# Substitutions in a minibinder against an Hpt domain-containing protein

The target was an Hpt domain-containing protein from a Caldilineaceae bacterium: MSKEDSDSMDKVSTDLVDAPVIDRETVDMLREMDMIADDGNLLLELVDDFLSHSAQLIEEIILYLTKQNLPELASKAHSLKGASLNIGALALFTVCDEIEVTARRHQRIDTEIQLPLLNHAYTRTTETLIEIRKRAQQGEDIDDLLG

The starting design was a 64-residue minibinder: GKSRSQEYFEMLMEVAKKYMTPEQRKEFEYYLGKGVPLPDQPVFPPTPEMREDLRELAKKYYNR

The two are predicted to dock like this:
């Protein structure tokens, strides 16, 4: 009896999985736009645009977070927030929104909290988008990458 | 020619203006004047109405 309860709790613990960081409804809308345009590159273009432009944005945000340069931080966080929303990166959007709002209110930003959250969200977003691009180019299903 | 992503952002911005508050529109115009490489993101409500507007605009844009 006690062994079965222990196994049940262990199974629930080990079945926890990080939720996908890329929004299904956003990607489905982009795929629909691809079908309407009838030459099918919008999703891949947005993924490439994000990967290309976000690398500099993330470096600038980290710099301005460290320096507590709130005006530049707010501006760059807003840019990455918008780019994140465009490809459905809602976890990254949420982190950027918190940074932007806090910076625009001239409030101290806790870098020890925000920097790991930003890096984690960014890393997961870019890894997922790279896998989406790979599968899409090969005609493979991407549904398990979307949430 | 424009890229597919640029065309999409233009259509999205047109649809989004319908749902912007005055404050959001003011912020949009401010960042547009700064030459941001991607347009500032308007409100992205997960409403069927906004998505339907975008579908209809896209059909007109691509003559479908």
């Amino acid at each position: 009896m006690s062994k079965e309860d222990s196994d049940s709790m262990d199974k629930v613990s080990t079945d926890l999985v990080d939720a996908p960081v890329i929004d299904r409804e956003t990607v489905d809308m982009l795929r629909e736009m691809d079908m309407i345009a009838d030459d099918g590159n919008l999703l891949l273009e947005l993924v490439d645009d994000f990967l290309s432009h976000s690398a500099q944005l993330i470096e600038e945000i980290i710099l301005y977070l460290t320096k507590q340069n709130l005006p530049e931080l707010a501006s760059k966080a807003h840019s990455l927030k918008g780019a994140s929303l465009n490809i459905g990166a809602l976890a990254l959007f949420t982190v950027c929104d918190e940074i932007e709002v806090t910076a625009r209110r001239h409030q101290r930003i806790d870098t020890e909290i925000q920097l790991p959250l930003l890096n984690h969200a960014y890393t997961r977003t870019t890894e997922t988008l790279i896998e989406i691009r790979k599968r899409a180019q090969q005609g493979e299903d991407i549904d398990d990458l979307l949430g | 020619g424009k890229s597919r992503s640029q065309e999409y952002f233009e259509m999205l911005m047109e649809v989004a203006k319908k749902y912007m508050t005055p404050e959001q529109r003011k912020e949009f115009e401010y960042y547009l004047g700064k030459g941001v490489p991607l347009p500032d993101q308007p409100v992205f409500p997960p409403t069927p109405e906004m998505r339907e507007d975008l579908r209809e605009l896209a059909k007109k844009y691509y003559n479908r």

The site was largely helical. Binder helices 1 and 3 covered a hydrophobic patch formed by target Met29, Leu30, Met33, Ile36, Ala37, Leu42 and Leu46, bordered by the acidic Glu25, Glu32, Asp39, Glu45 and Asp49. Binder helix 2 and the following loop reached target His78, Leu85 and Asn86. All structures and outcomes here were computed, and none was confirmed by experiment.

Each step made one substitution in the incumbent, the best design so far.

## 1. Y62F

Binder Tyr62, in helix 3, rested against target Ala37. With Y62F, the complex was predicted to form about as readily, and the starting design remained the incumbent. Phenylalanine touched target Ile36 and Ala37, suggesting that the ring sufficed and the hydroxyl added little.

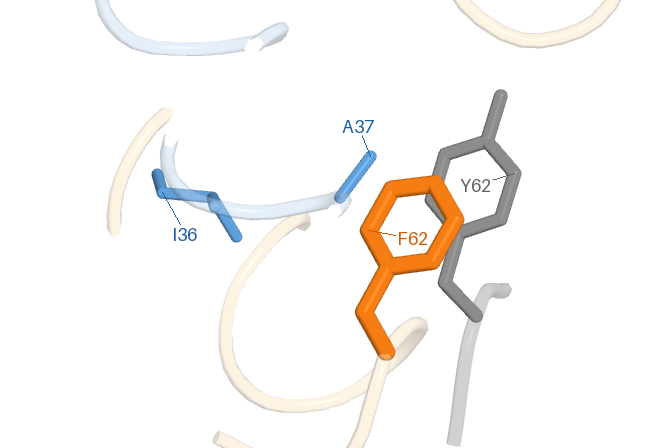
Y62F beside target Ile36 and Ala37, with the old side chain in gray, the new one in orange and target residues in blue. Only one of the repeated predictions is pictured each time, with dashes for its possible hydrogen bonds; some don't hold up in repeat predictions, and the text doesn't count them.

## 2. Y8A

Binder Tyr8, in helix 1, lay among target Leu30, Met33, Leu42 and Leu46. After Y8A, the modelled interface was far less stable, so tyrosine stayed. No reliable binding pose emerged. A methyl group probably could not fill the hydrophobic space that the ring had occupied.

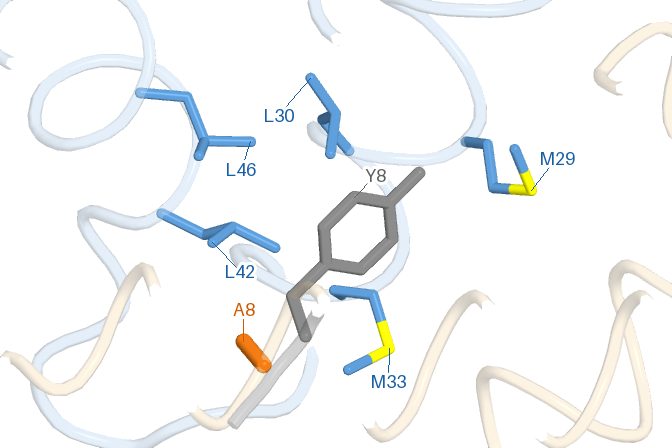
Y8A with target Met29, Leu30, Met33, Leu42 and Leu46.

## 3. R4P

Binder Arg4, in helix 1, touched target Ala37 and Leu42, formed a salt bridge with Asp39 and made a backbone hydrogen bond to Glu45. The R4P binder was expected to bind far less avidly than the incumbent and was discarded. It could not be placed with confidence. Proline lacks both the charge and the backbone amide hydrogen, so it plausibly forfeited both polar links.

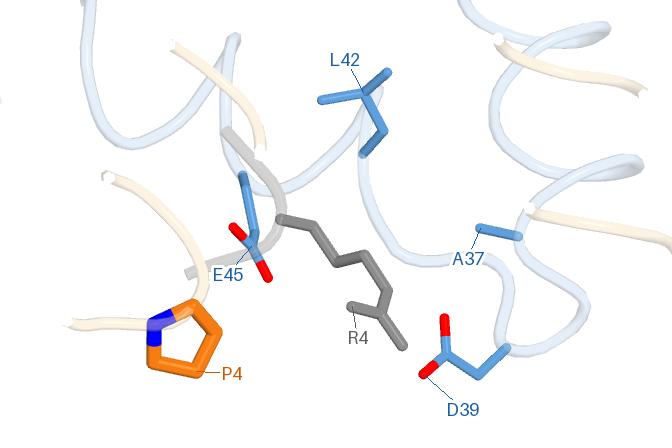
R4P overlaid on the earlier pose, with target Ala37, Asp39, Leu42 and Glu45.

## 4. P46V

Binder Pro46, in the loop before helix 3, had no consistent target contact. P46V was computed to reduce affinity greatly and was rejected. The variant's position on the target was uncertain. Contacts did not explain the loss, although proline's rigidity may have helped to shape the loop.

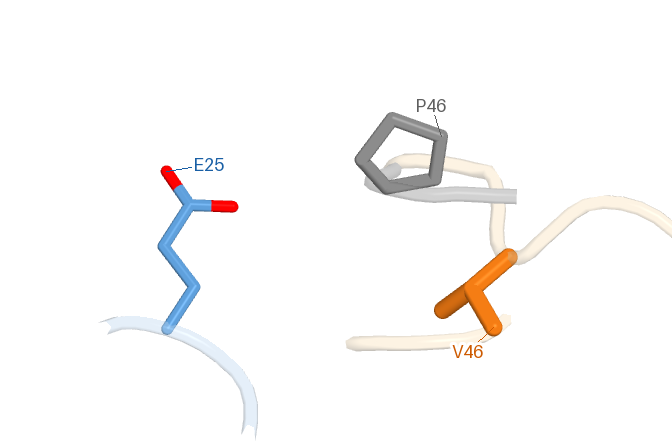
P46V overlaid on the earlier pose, with target Glu25.

## 5. K59L

Binder Lys59, in helix 3, only grazed target Ile36. With K59L, the complex was predicted to form far less readily, and lysine was retained. No dependable arrangement of the two chains was found. So slight a contact hardly accounted for this; the positive charge may have complemented the acidic target or supported the binder's own fold.

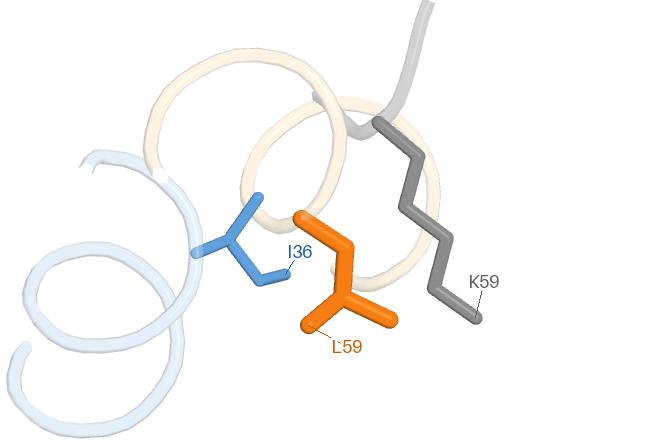
K59L overlaid on the earlier pose, with target Ile36.

## 6. Y8I

Y8I put an aliphatic side chain where binder Tyr8 met target Leu30, Met33, Leu42 and Leu46. The predicted interface was far less stable, and the incumbent stood. The variant had no well-defined pose. Hydrophobicity alone seemed insufficient, perhaps because the shorter, β-branched isoleucine could not reproduce tyrosine's reach and shape.

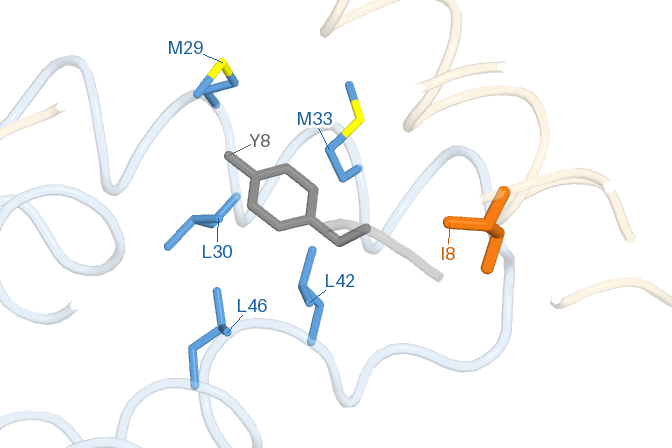
Y8I overlaid on the earlier pose, with target Met29, Leu30, Met33, Leu42 and Leu46.

## 7. P22E

Binder Pro22, in helix 2, made no persistent contact with the target. The P22E binder was expected to bind more avidly than the incumbent and took its place. Glu22 made no persistent contact either, so the benefit was presumably indirect. Glutamate is a good helix former and may have altered how helix 2 settled within the binder.

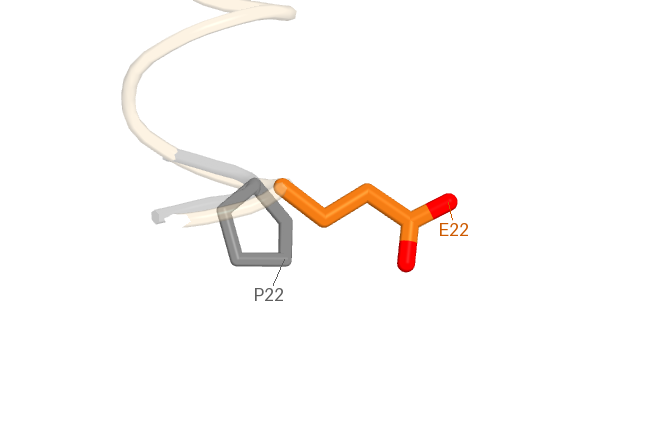
P22E with the old binder overlaid on the new pose and no target residue near enough to draw.

## 8. K59M

In the new incumbent, binder Lys59 lay against target Ile36. K59M was predicted to be a strongly affinity-reducing change and was dropped. No trustworthy pose resulted. Methionine resembles lysine in length and flexibility but, like leucine, is uncharged, which strengthened the inference that the amino group mattered.

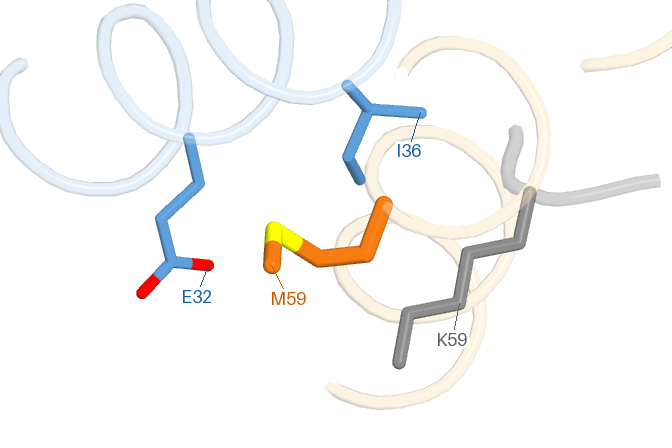
K59M overlaid on the earlier pose, with target Glu32 and Ile36.

## 9. D40S

Binder Asp40, in the loop after helix 2, had no regular partner on the target. With D40S, the complex was predicted to form more readily, and the substitution joined P22E in the incumbent.

Ser40 also lacked a regular partner. Elsewhere, binder Glu27 reached target His78 while approaching the like-charged Glu100, and binder Arg4 left target Ala37. These mixed changes gave no clear explanation, but removing a negative charge may have eased repulsion from the acidic target.

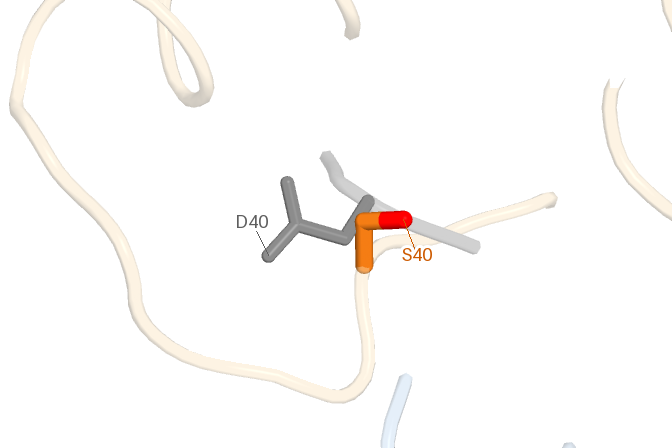
D40S, with no target residue near enough to draw.

## 10. Y8F

Y8F removed only the hydroxyl from binder Tyr8, which contacted target Leu30, Met33, Leu42 and Leu46. The modelled interface was far less stable, so tyrosine was kept.

The binder shifted, with Phe8 gaining target Met29 and losing Leu46. Binder Glu27 left target His78, and binder Arg64 lost a hydrogen bond to the backbone of target Ala37. The hydroxyl may have helped to seat the ring, although no hydrogen-bond partner for it was evident on the target.

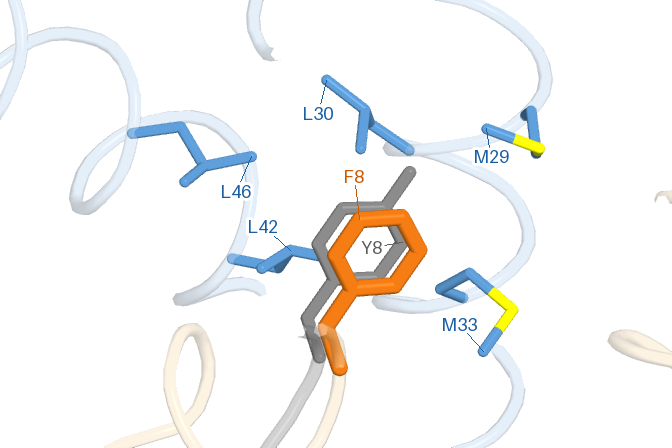
Y8F with target Met29, Leu30, Met33, Leu42 and Leu46.

## 11. K34I

Binder Lys34, in helix 2, brushed target Ser75. The K34I binder was expected to bind less avidly than the incumbent and was set aside. Ile34 found no lasting contact. Binder Arg4 regained target Ala37, but binder Glu27 and Pro45 lost target His78 and Leu85, respectively. A β-branched residue may have disturbed the helix and the adjoining loop.

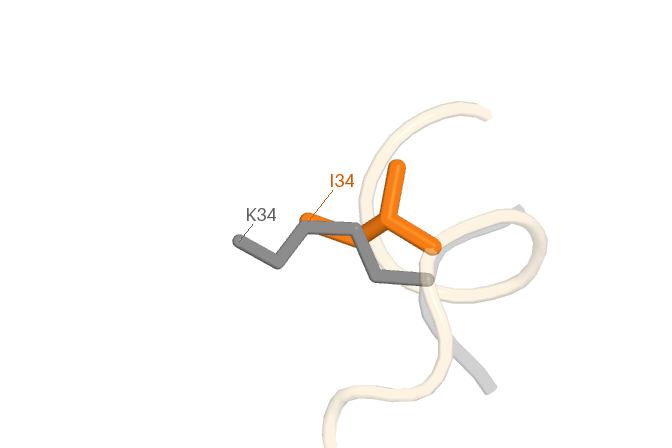
K34I, with no target residue near enough to draw.

## 12. F9I

Binder Phe9, in helix 1, touched target Leu46 and Asn86. F9I was computed to be roughly affinity-neutral and was not adopted. Ile9 retained only Asn86. Binder Arg4 lost target Leu42, while binder Tyr31 gained a hydrogen bond to the backbone of target Ala74. These changes may have offset one another.

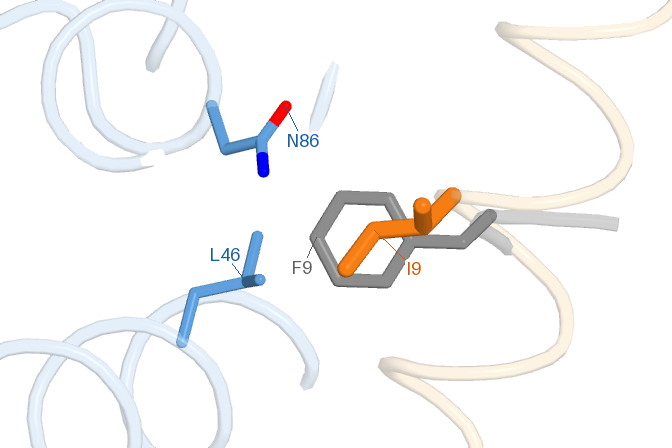
F9I with target Leu46 and Asn86.

## 13. R4G

Binder Arg4 formed a salt bridge with target Asp39 and hydrogen-bonded to that residue's backbone. It also touched target Leu42 and bonded through its own backbone to Glu45. With R4G, the complex was predicted to form less readily, so arginine stayed.

Gly4 scarcely reached target Leu42 and Glu45, and binder Arg64 lost its bond to target Ala37. Losing arginine's charge and packing probably hurt both glycine and proline, with proline's backbone constraints adding a further cost.

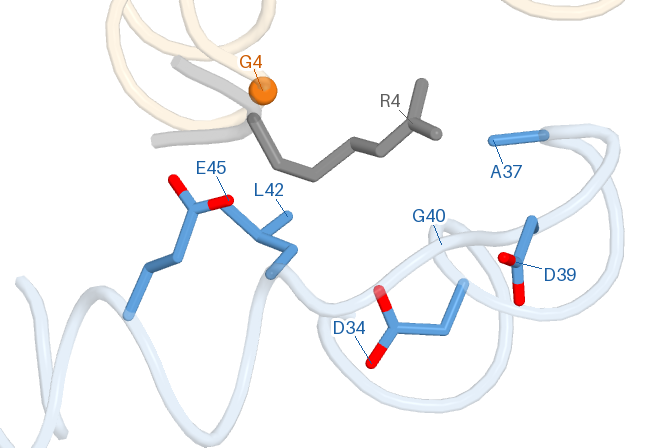
R4G with target Asp34, Ala37, Asp39, Gly40, Leu42 and Glu45.

## 14. L38D

Binder Leu38, in the loop, made marginal contact with target His53. After L38D, the modelled interface was about as stable as before, leaving the incumbent unchanged. Asp38 had no sustained target contact. The tolerance of such different chemistry suggested that this side chain lay largely outside the interface.

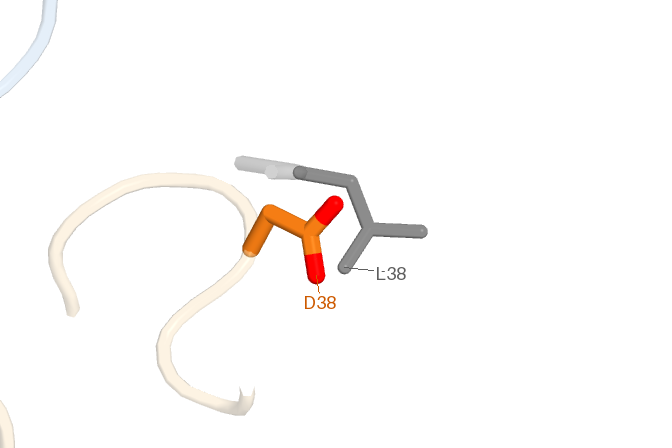
L38D, with no target residue near enough to draw.

## 15. P39I

Binder Pro39, in the same loop, sat against target Ala83. The P39I binder was expected to bind more avidly and became the incumbent.

Ile39 packed against target Asp49 and His53, and its backbone hydrogen-bonded to Asn86 and to the backbone of Ala83. Binder Ser40 gained hydrogen bonds to target His53 and the backbone of Ser79, while binder Arg4 recovered target Ala37. Replacing proline frees an amide hydrogen and relaxes the backbone; together with isoleucine's bulk, this probably let the loop fit more closely.

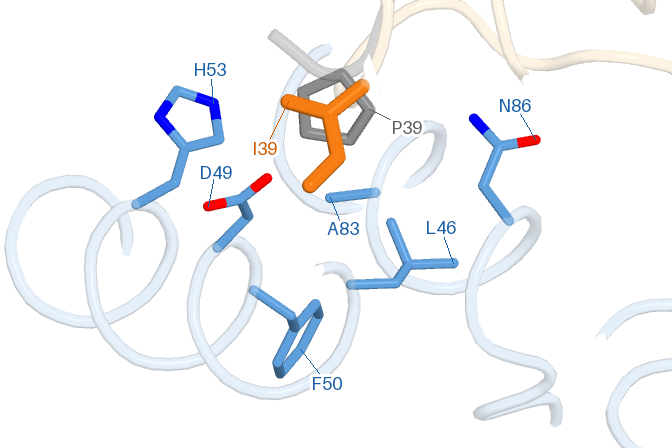
P39I with target Leu46, Asp49, Phe50, His53, Ala83 and Asn86.

## 16. Y8M

Binder Tyr8 now contacted target Leu30, Met33 and Leu42. Y8M was predicted to lower affinity sharply and was rejected. The variant could not be positioned reliably. As alanine, isoleucine and phenylalanine had also fared poorly, the position appeared to need the ring and hydroxyl together.

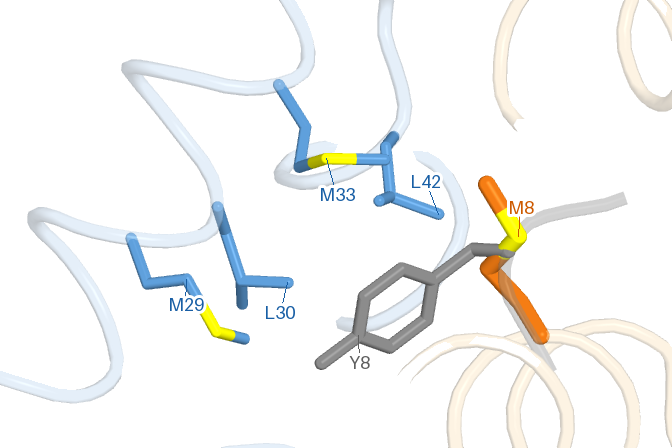
Y8M with target Met29, Leu30, Met33 and Leu42.

## 17. L54W

Binder Leu54, in helix 3, rested on target Met29 and Met33. With L54W, the complex was predicted to form less readily, and leucine remained.

Trp54 kept both methionine contacts and added target Glu32. Binder Arg4 left target Ala37 and gained contacts with Met33, Asp34 and the backbone of Asp39. Binder Ile39, however, lost its packing against target His53 and its hydrogen bond with Ala83. The bulky indole may have gained local contact at the loop's expense.

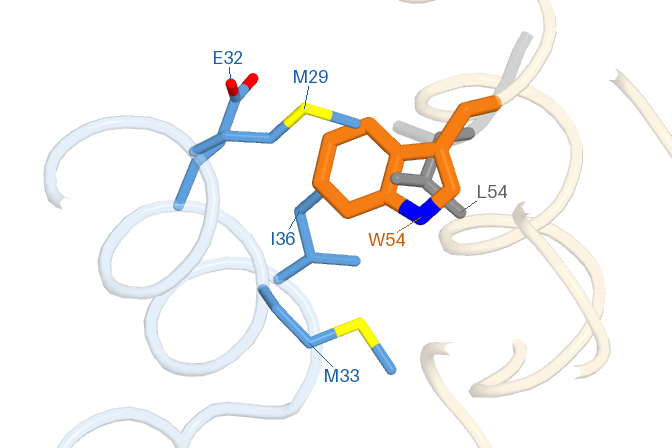
L54W with target Met29, Glu32, Met33 and Ile36.

## 18. I39V

Binder Ile39 touched target Asp49 and His53 and made backbone hydrogen bonds with Ala83 and Asn86. After I39V, the modelled interface was less stable, so isoleucine was retained.

Val39 kept only the bond to Asn86. Binder Ser40 lost its bond to target Ser79, although binder Glu27 gained a salt bridge with target Arg104. Since valine also has an amide hydrogen, isoleucine's extra carbon probably supplied packing that held the loop in place.

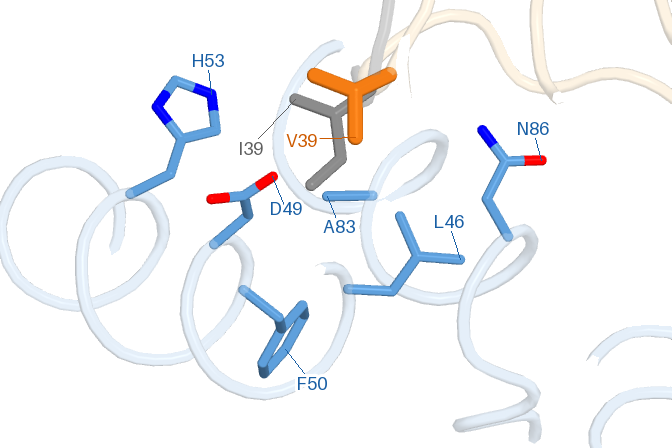
I39V with target Leu46, Asp49, Phe50, His53, Ala83 and Asn86.

## The resulting design and the target's preferences

The best design carried P22E, P39I and D40S: GKSRSQEYFEMLMEVAKKYMTEEQRKEFEYYLGKGVPLISQPVFPPTPEMREDLRELAKKYYNR

Its interface was modelled with confidence, and it was predicted to bind far better than the starting design.

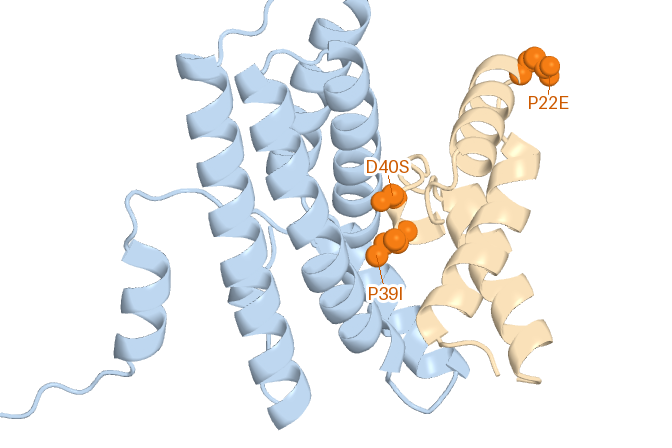
The final complex, with the target in pale blue, the binder in pale orange and the side chains that differ from the start as orange spheres.

At the target's hydrophobic patch, the predictions favored tyrosine at binder position 8 over every replacement tried, and leucine over the larger tryptophan at 54. Along the acidic border they favored binder Arg4, paired with target Asp39, and binder Lys59, beside target Ile36. Binder Arg51 and Arg55 formed salt bridges with target Glu25 and Glu32, but their contributions were not tested.

In the binder's loop, the predictions favored isoleucine at 39, which combined packing with backbone hydrogen bonds, and a small, neutral, polar serine at 40, near target His53 and Ser79. Away from direct contact, they preferred glutamate at binder position 22 but proline at 46, so each proline had to be judged separately. Positions 9, 38 and 62 each tolerated the one alternative tried.

The changes to avoid, according to the predictions, were replacing binder Tyr8, Arg4 or Pro46, shortening Ile39, adding bulk at Leu54, and exchanging Lys34 or Lys59 for a hydrophobic side chain.